User: How does an antibody grip a mostly helical surface where charged and amide side chains are interspersed with hydrophobic ones? The target is a GIY-YIG nuclease family protein from Bradyrhizobium elkanii, and the binder is an Fv.

Target: MKRCKVCEPRWCGATWLYVATARAGNYPVKVGISGSVGARMATHRKKEGRRGIYAAHRVEFNCEYLAAQAETIALNDLRNSDVNVKGDWFSCSTDRAIKAVNDAASLVAP

Starting design: VH: EVQLVESGGGLVQPGGSLRLSCAASGFSIDTYIMHWVRQAPGKGLEWVAGIVPKISRTYYADSVKGRFTISADTSKNTAYLQMNSLRAEDTAVYYCARLLLLGADWSAYWGQGTLVTVSS VL: DIQMTQSPSSLSASVGDRVTITCRASQFIYTFFLAWYQQKPGKAPKLLIYGASNLQSGVPSRFSGSGSGTDFTLTISSLQPEDFATYYCQQSYIVPYTFGQGTKVEIK

Here is the predicted structure of the unmutated complex.
């Protein structure tokens, strides 16, 4: 596994950019990154008090920096479309968030 | 080698328009984020606008939203800033920049700047 | 928007002095997206530090960066005459990409 120079001071392993939601097609949705999507969904369920939170979509990156780069692009895309935001939770469809994530991933990992 | 060359600056009256160009070489702008950053005389750096050509997204600072339009022509590897309804406070050196590198290394490239003076 | 606040806005120091410049973000940013630039009069900014602490190729080792979250520092361990310049921090995490107000470093 290759590490980018920016990640070198830290371990740099597989990191996923994900879309989380409580059920298909409903908002709010969250965009985030994690090395363990399953563990992160459990954290969201506990923190938000909602048992139905699951990862509707994920894209794997070999490096936390690349995942963070794609996350930033996706978040800025969603913020720019005037979608209601609380933290990194958006008032948009799951499909809209998936598109933002896939567009960002296509730029980072051509 | 990466190079960015701005052009199109000059003297213009308030309410006028100018179009700045940023010709890029050494990389394809289609797969990067291109930015305009300005610096008023004696002042700090202010981000103005950004474009992500590959996903057709544009972003603007509140101070220029509705007046400035960023665009790109990937066939000419050139980014543009159309500046309309210019005001005295838009007087600045305008830099074209590539501030986001995809892949392993982060690096920044800046053009030499082009001066825009908005004065009666 | 993320506000970037630098301190001090200017300073005057002797050759050989240790100089520290701070940059505070109004909210969390990943260290990956914090950069430091040097700008001399009449020139475009030059990247010194990327990812908060990584020295750009060709930059003297007397420059270093540190910090995470909201608090970041640029240090010049032994100030040299050629370090007369204005220094900016910048975040590239959330649009608009914002710069600090700048810190002007004067020798003598």
């Amino acid at each position: 596994m290759k590490r980018c120079k920016v990640c070198e001071p830290r371990w740099c392993g597989a990191t996923w950019l994900y879309v989380a939601t409580a059920r298909a097609g409903n908002y709010p949705v969250k965009v985030g990154i994690s090395g363990s999507v399953g563990a992160r969904m459990a954290t969201h369920r506990k923190k938000e008090g909602r048992r139905g939170i699951y990862a509707a979509h994920r894209v794997e990156f070999n490096c936390e920096y690349l995942a963070a780069q794609a996350e930033t692009i996706a978040l800025n895309d969603l913020r720019n479309s005037d979608v209601n935001v609380k933290g990194d939770w958006f008032s948009c469809s799951t499909d809209r968030a998936i598109k933002a994530v896939n567009d960002a991933a296509s730029l980072v990992a051509p | 080698e990466v190079q960015l060359v701005e052009s199109g600056g000059g003297l213009v009256q308030p309410g006028g328009s100018l179009r700045l160009s940023c010709a890029a070489s050494g990389f394809s702008i289609d797969t990067y984020i291109m930015h305009w950053v300005r610096q008023a005389p004696g002042k700090g750096l202010e981000w103005v606008a950004g474009i992500v050509p590959k996903i057709s997204r544009t972003y603007y600072a509140d101070s220029v939203k509705g007046r400035f339009t960023i665009s790109a022509d990937t066939s000419k590897n050139t980014a543009y800033l159309q500046m309309n309804s210019l005001r005295a406070e838009d007087t600045a050196v305008y830099y074209c920049a590539r501030l986001l590198l995809l892949g392993a290394d982060w690096s920044a490239y800046w053009g030499q700047g082009t001066l825009v003076t908005v004065s009666s | 928007d993320i506000q970037m606040t630098q301190s001090p806005s200017s300073l005057s120091a002797s050759v050989g002095d240790r100089v520290t410049i701070t940059c505070r973000a109004s909210q969390f940013i990943y260290t990956f997206f914090l950069a430091w630039y040097q700008q001399k009069p009449g020139k475009a900014p030059k990247l010194l530090i990327y990812g908060a602490s990584n020295l750009q190729s060709g930059v003297p080792s007397r420059f270093s960066g540190s910090g995470s979250g909201t608090d970041f520092t640029l240090t010049i361990s032994s100030l040299q005459p050629e370090d007369f310049a204005t220094y900016y921090c910048q975040q590239s995490y959330i649009v608009p990409y914002t710069f600090g107000q700048g810190t002007k470093v004067e020798i003598k």

Advisor: It has to cover the hydrophobic patches without leaving buried polar groups short of partners. Initially, VH CDR-H2 lies against target D77, N80, D103 and L107, VL CDR-L3 meets N76 and R79, and VH CDR-H3 and VL CDR-L1 cover the stretch from E64 to Q69. Numbering is sequential along each chain, and binder residues carry a VH or VL label. All structures and binding effects here are model predictions, not experimental findings.

User: Do VH Y59E/A104L and VL Y50V together leave affinity intact?

Advisor: No, predicted affinity drops sharply, and the starting design stays. Originally VH Y59 rests on target N76 and N80, VL Y50 covers V6, and VH A104 grazes V6. The mutant has no reliable pose, so its contacts cannot be read. Losing two aromatic rings may be costly, but no swap can be singled out.

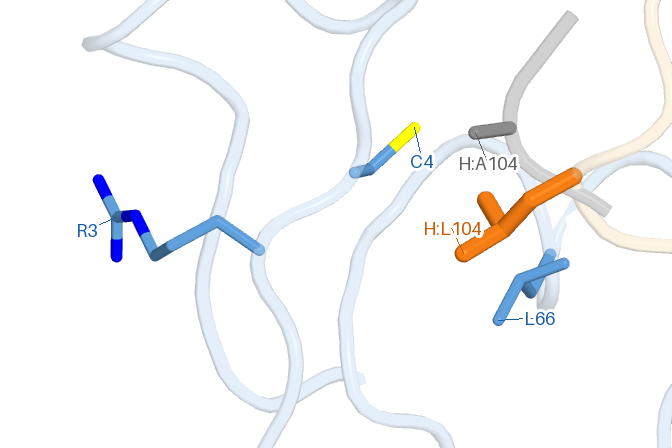
VH A104L is shown with target R3, C4 and L66, with the old side chain gray, the new one orange and the target's residues blue. Only one of the repeated predictions is pictured each time, with dashes for its possible hydrogen bonds; the text follows the consensus of the predictions, so the two can differ.

User: Rank VL V95Y against the starting design: which binds more strongly?

Advisor: The mutant is predicted to be stronger and becomes the best design so far. Like valine, the tyrosine packs against target N76 and hydrogen-bonds to it through its backbone. Elsewhere, VH Y59 gains a hydrogen bond to the D77 backbone, and the VH L101 backbone gains one to Y65. The larger ring may help by settling neighboring loops against the target.

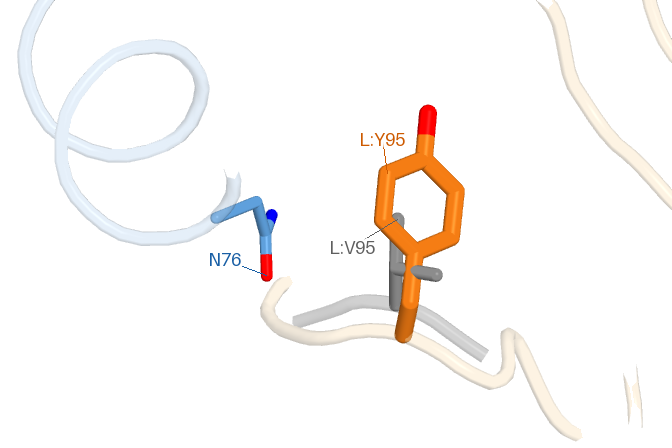
VL V95Y is shown with target N76.

User: Evaluate the effect of VL Y30F on affinity.

Advisor: There is no discernible predicted effect, so the swap is not kept. Tyrosine only brushes target E71, whereas phenylalanine settles against the target's hydrophobic I33. The VH L101 backbone bond to Y65 disappears, so a gain and a loss may cancel.

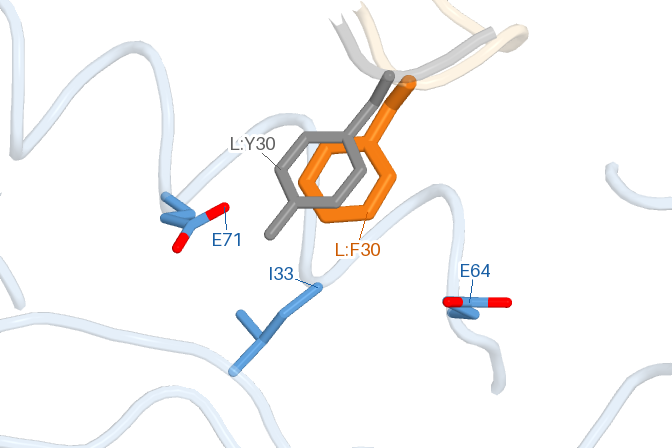
VL Y30F is shown with target I33, E64 and E71.

User: Does a mutant with VH I55L/L102G and VL I94L bind more tightly than the best design so far?

Advisor: Yes, it is predicted to bind more tightly, and all three swaps carry forward. VH L55 still sits against target D103, and VL L94 against R79. Glycine at VH 102 gives up leucine's packing on Q69 and only grazes L107, while the backbones of VH L101 and G103 lose hydrogen bonds to Q69. However, VL Y93 gains packing against L75. A better-seated CDR-L3 may outweigh the losses, though no swap earns the credit alone.

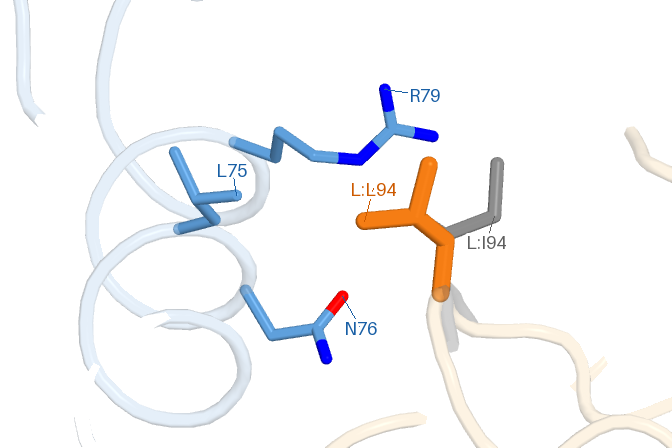
VL I94L is shown with target L75, N76 and R79.

User: Do VH L101I and VL S92D/L94G make this a better binder?

Advisor: No, a far worse one by prediction, and they are dropped. VH 101 shifts from target Q69 and T72 to I73, and VL 92 only skims T72 as either serine or aspartate. Glycine at VL 94 loses the R79 packing and just brushes N76. Beside it, VL Y93 loses its L75 packing and backbone bond to T72, and VL Y95 loses its backbone bond to N76. This suggests that CDR-L3 has loosened.

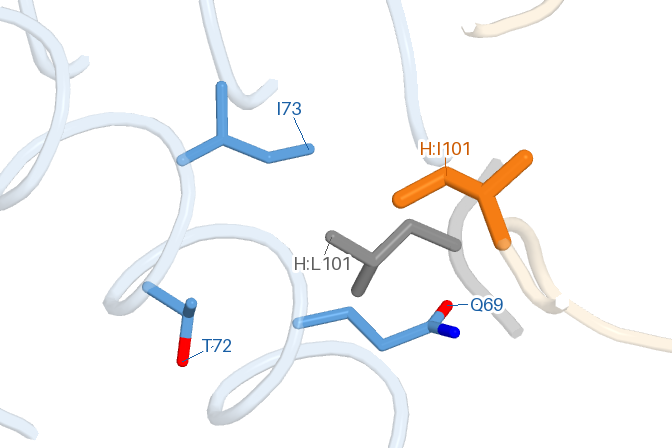
VH L101I is shown with target Q69, T72 and I73.

User: Are VH T58V/L100G and VL L94D likely to make the binder stickier?

Advisor: No, it is predicted to be much less sticky, so none is kept. Beforehand, the VH T58 backbone bonds to target N80, VH L100 grazes Y65 and Q69, and VL L94 lies against R79. Afterward, no dependable pose emerges. Aspartate near arginine sounds attractive, but it lacks leucine's hydrophobic surface, and glycine could slacken CDR-H3. The cause remains unresolved.

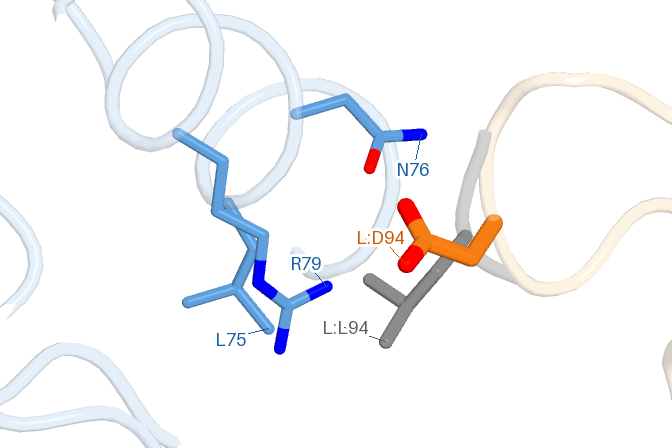
VL L94D is shown with target L75, N76 and R79.

User: Does VL Y30N leave affinity intact?

Advisor: Yes, predicted affinity is intact, but the best design so far stands. Tyrosine's glancing contact with target E71 becomes equally light contact with I33, A68 and E71, while VL F33 picks up Q69. With phenylalanine also tolerated, this position seems to contribute little.

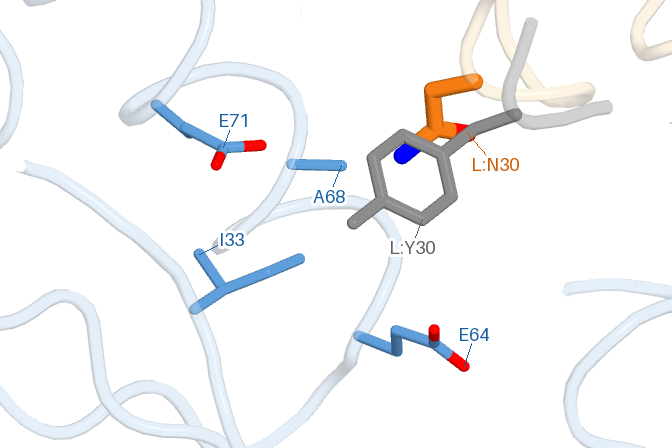
VL Y30N is shown with target I33, E64, A68 and E71.

User: Which binds more strongly, VH Y59H or the best design so far?

Advisor: The best design so far is predicted to be stronger and stays. Histidine still packs against target N76 and N80, but tyrosine's hydrogen bond to the D77 backbone is gone. The shorter side chain probably cannot reach it, and new packing of VL F33 on Q69 does not appear to compensate.

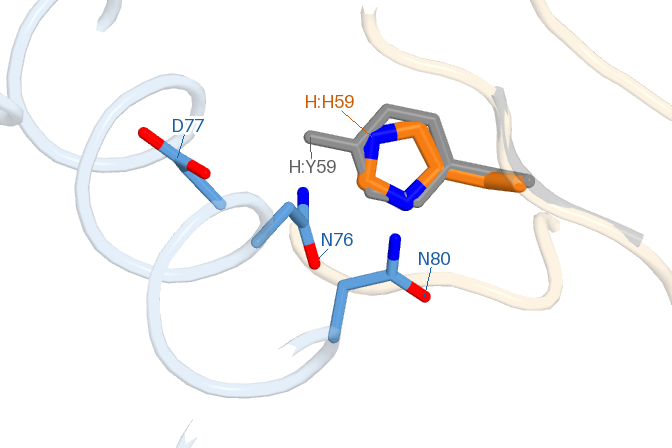
VH Y59H is shown with target N76, D77 and N80.

User: Evaluate the effect of VL F33Y/N54I/Y95D on affinity.

Advisor: Predicted affinity falls steeply, and the mutant is set aside. Before the swaps, VL F33 covers target A68 and T72, VL N54 has no steady contact, and VL Y95 holds N76. The mutant yields no trustworthy pose. Trading the ring at VL 95 for a charge near target D77 is a plausible cause, but the other swaps may contribute.

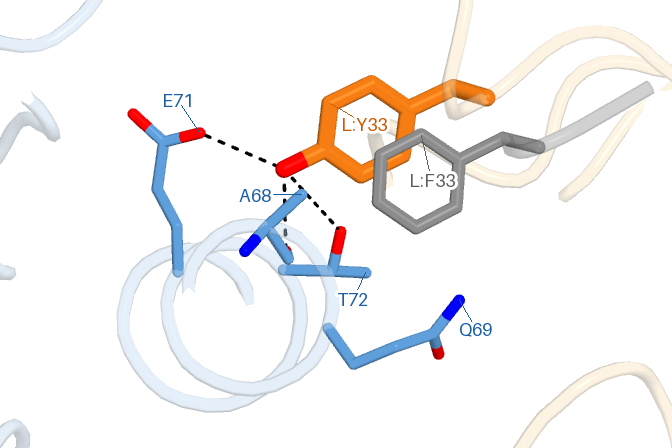
VL F33Y is shown with target A68, Q69, E71 and T72.

User: Does a mutant with VH R57L/G103L and VL F33W bind more tightly?

Advisor: No, predicted binding is essentially unchanged, so nothing carries forward. Leucine at VH 57 still touches target D77, giving up arginine's salt bridge but also its like-charge proximity to R96 and K99. Those effects may offset each other. VH 103 goes from grazing L107 and V108 to packing on V108, and tryptophan at VL 33 covers A68 and T72 as phenylalanine does.

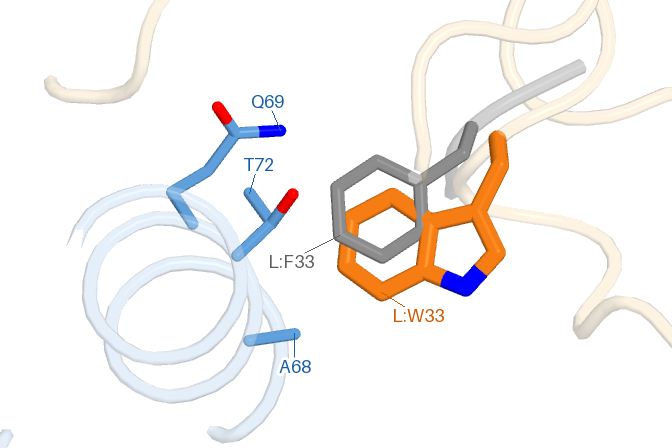
VL F33W is shown with target A68, Q69 and T72.

User: Does VL T31I make this a better binder?

Advisor: No, it is predicted to be no different, and threonine stays. Neither side chain makes steady contact with the target, so the added hydrophobic surface apparently has nothing to cover.

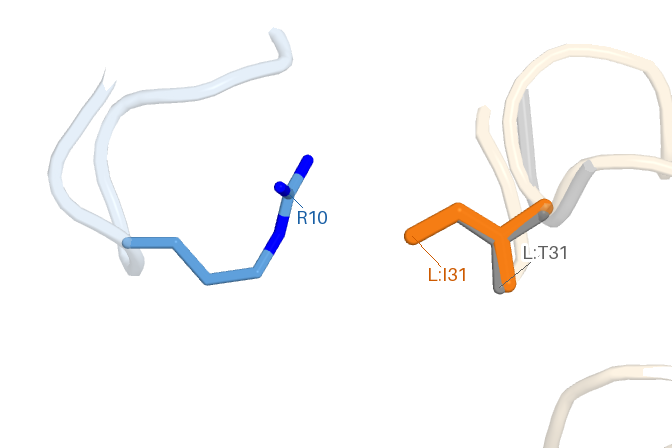
VL T31I is shown with target R10.

User: Is VH L101H likely to make the binder stickier?

Advisor: No, predicted binding is about the same, and leucine stays. Leucine packs against target Q69 and T72, while histidine only skims Y65 and Q69. That packing seems to add little, perhaps because these polar side chains offer a modest hydrophobic reward.

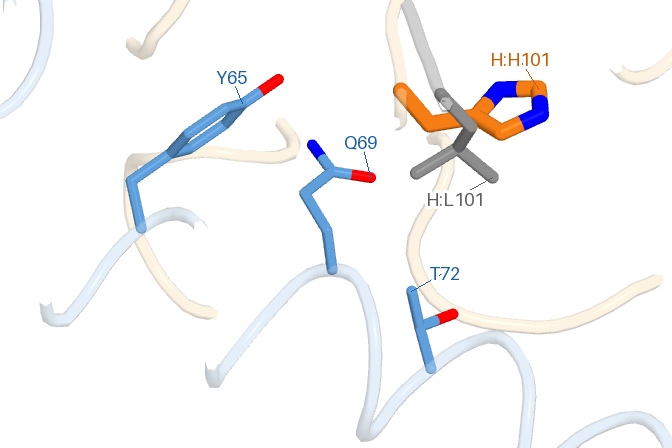
VH L101H is shown with target Y65, Q69 and T72.

User: Does VH Y59A leave affinity intact?

Advisor: No, predicted affinity drops, so tyrosine stays. Alanine merely brushes target N80, losing the ring's packing on N76 and N80 and the bond to the D77 backbone, although VL L94 gains contact with L75. Histidine keeps the packing yet also fares worse, which suggests that tyrosine's reach and hydroxyl matter.

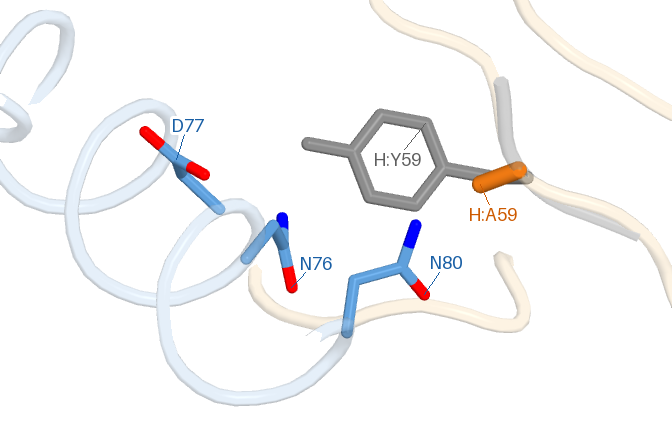
VH Y59A is shown with target N76, D77 and N80.

User: Rank VH L101I alone against the best design so far.

Advisor: They look equivalent in the predictions, so the swap is not adopted. Isoleucine replaces the packing on target Q69 and T72 with a light touch on Q69. The large loss when it accompanies VL S92D/L94G therefore probably comes from those CDR-L3 swaps or from the combination.

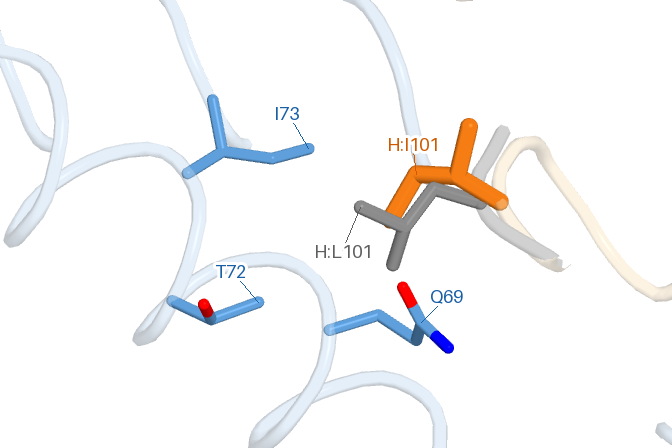
VH L101I is shown with target Q69, T72 and I73.

User: Evaluate the effect of VH I33S/R57H/T58V on affinity.

Advisor: No clear change is predicted, and the swaps are not kept. Serine at VH 33 loses isoleucine's contacts with target I73 and L107. Histidine at VH 57 stays against D77, with neither the salt bridge nor the like-charge proximity. Valine at VH 58 keeps the N80 bond, which uses the backbone. New packing of VL Y30 on target I33 and of VL L94 on L75 may balance the losses.

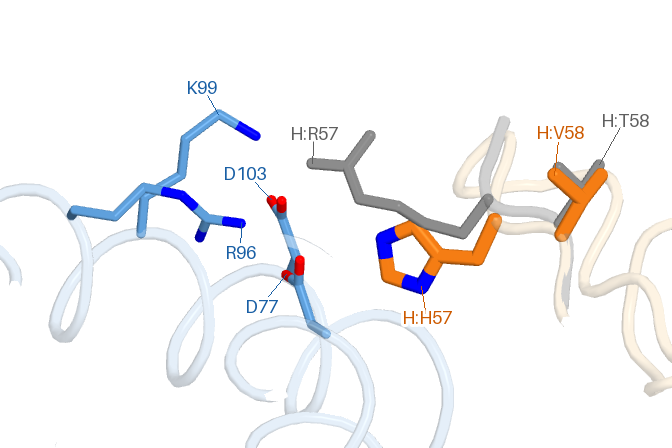
VH R57H/T58V is shown with target D77, R96, K99 and D103.

User: Does the VL L94T mutant bind more tightly?

Advisor: No, predicted binding is weaker, and leucine stays. Leucine lies against target R79, whereas threonine only grazes N76 and R79. VL Y93 loses its L75 packing, and both VL Y93 and Y95 lose backbone bonds to N76. A sizeable hydrophobic side chain here seems to brace the loop, which also fits the losses in the glycine and aspartate combinations.

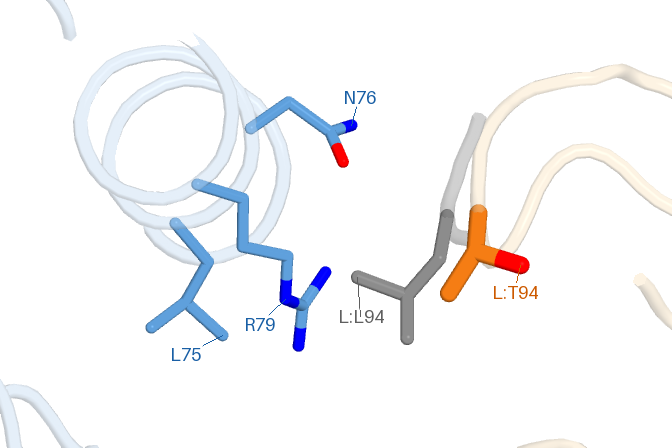
VL L94T is shown with target L75, N76 and R79.

User: Which design is best overall, and what does this target want from a binder?

Advisor: The best carries VH I55L/L102G and VL I94L/V95Y. It is predicted to bind far better than the start, with a confidently modelled interface.

Final design: VH: EVQLVESGGGLVQPGGSLRLSCAASGFSIDTYIMHWVRQAPGKGLEWVAGIVPKLSRTYYADSVKGRFTISADTSKNTAYLQMNSLRAEDTAVYYCARLLLGGADWSAYWGQGTLVTVSS VL: DIQMTQSPSSLSASVGDRVTITCRASQFIYTFFLAWYQQKPGKAPKLLIYGASNLQSGVPSRFSGSGSGTDFTLTISSLQPEDFATYYCQQSYLYPYTFGQGTKVEIK

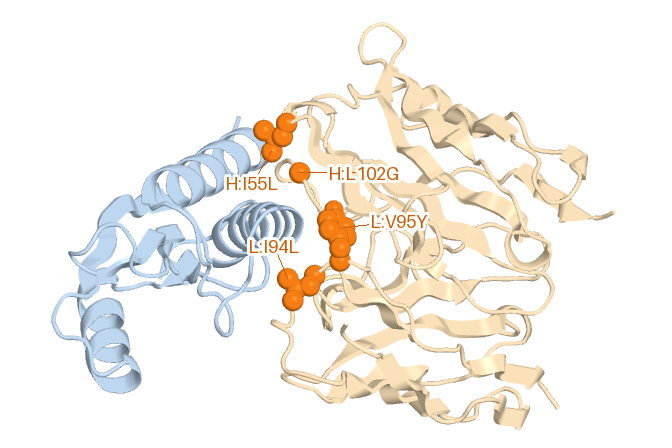
The whole final complex is shown with the target pale blue, the binder pale orange and the side chains that differ from the start as orange spheres.

The predictions favor a firm hold on the target helix from T72 to N80. That means tyrosine at VH 59, to pack on N76 and N80 and bond to the D77 backbone, and a bulky hydrophobic residue such as leucine at VL 94, against R79. Tyrosine is preferred to valine at VL 95, and the backbones of VL Y93 and Y95 should stay within bonding reach of N76.

Around this core, VL F32, VL F33 and VH W106 supply aromatic packing near target Y65 and A68, and VH V52 and K54 cover L107, though none is tested alone. VL 30, VL 31 and VH 101 tolerate the swaps tried, and the VH R57 salt bridge looks dispensable in the combinations examined.

The predictions argue against shortening VH 59 or putting a small or polar residue at VL 94. Every mutant that adds an acidic residue at VH 59 or in CDR-L3 also fares far worse, although each carries other swaps, so the charge itself is only a suspect.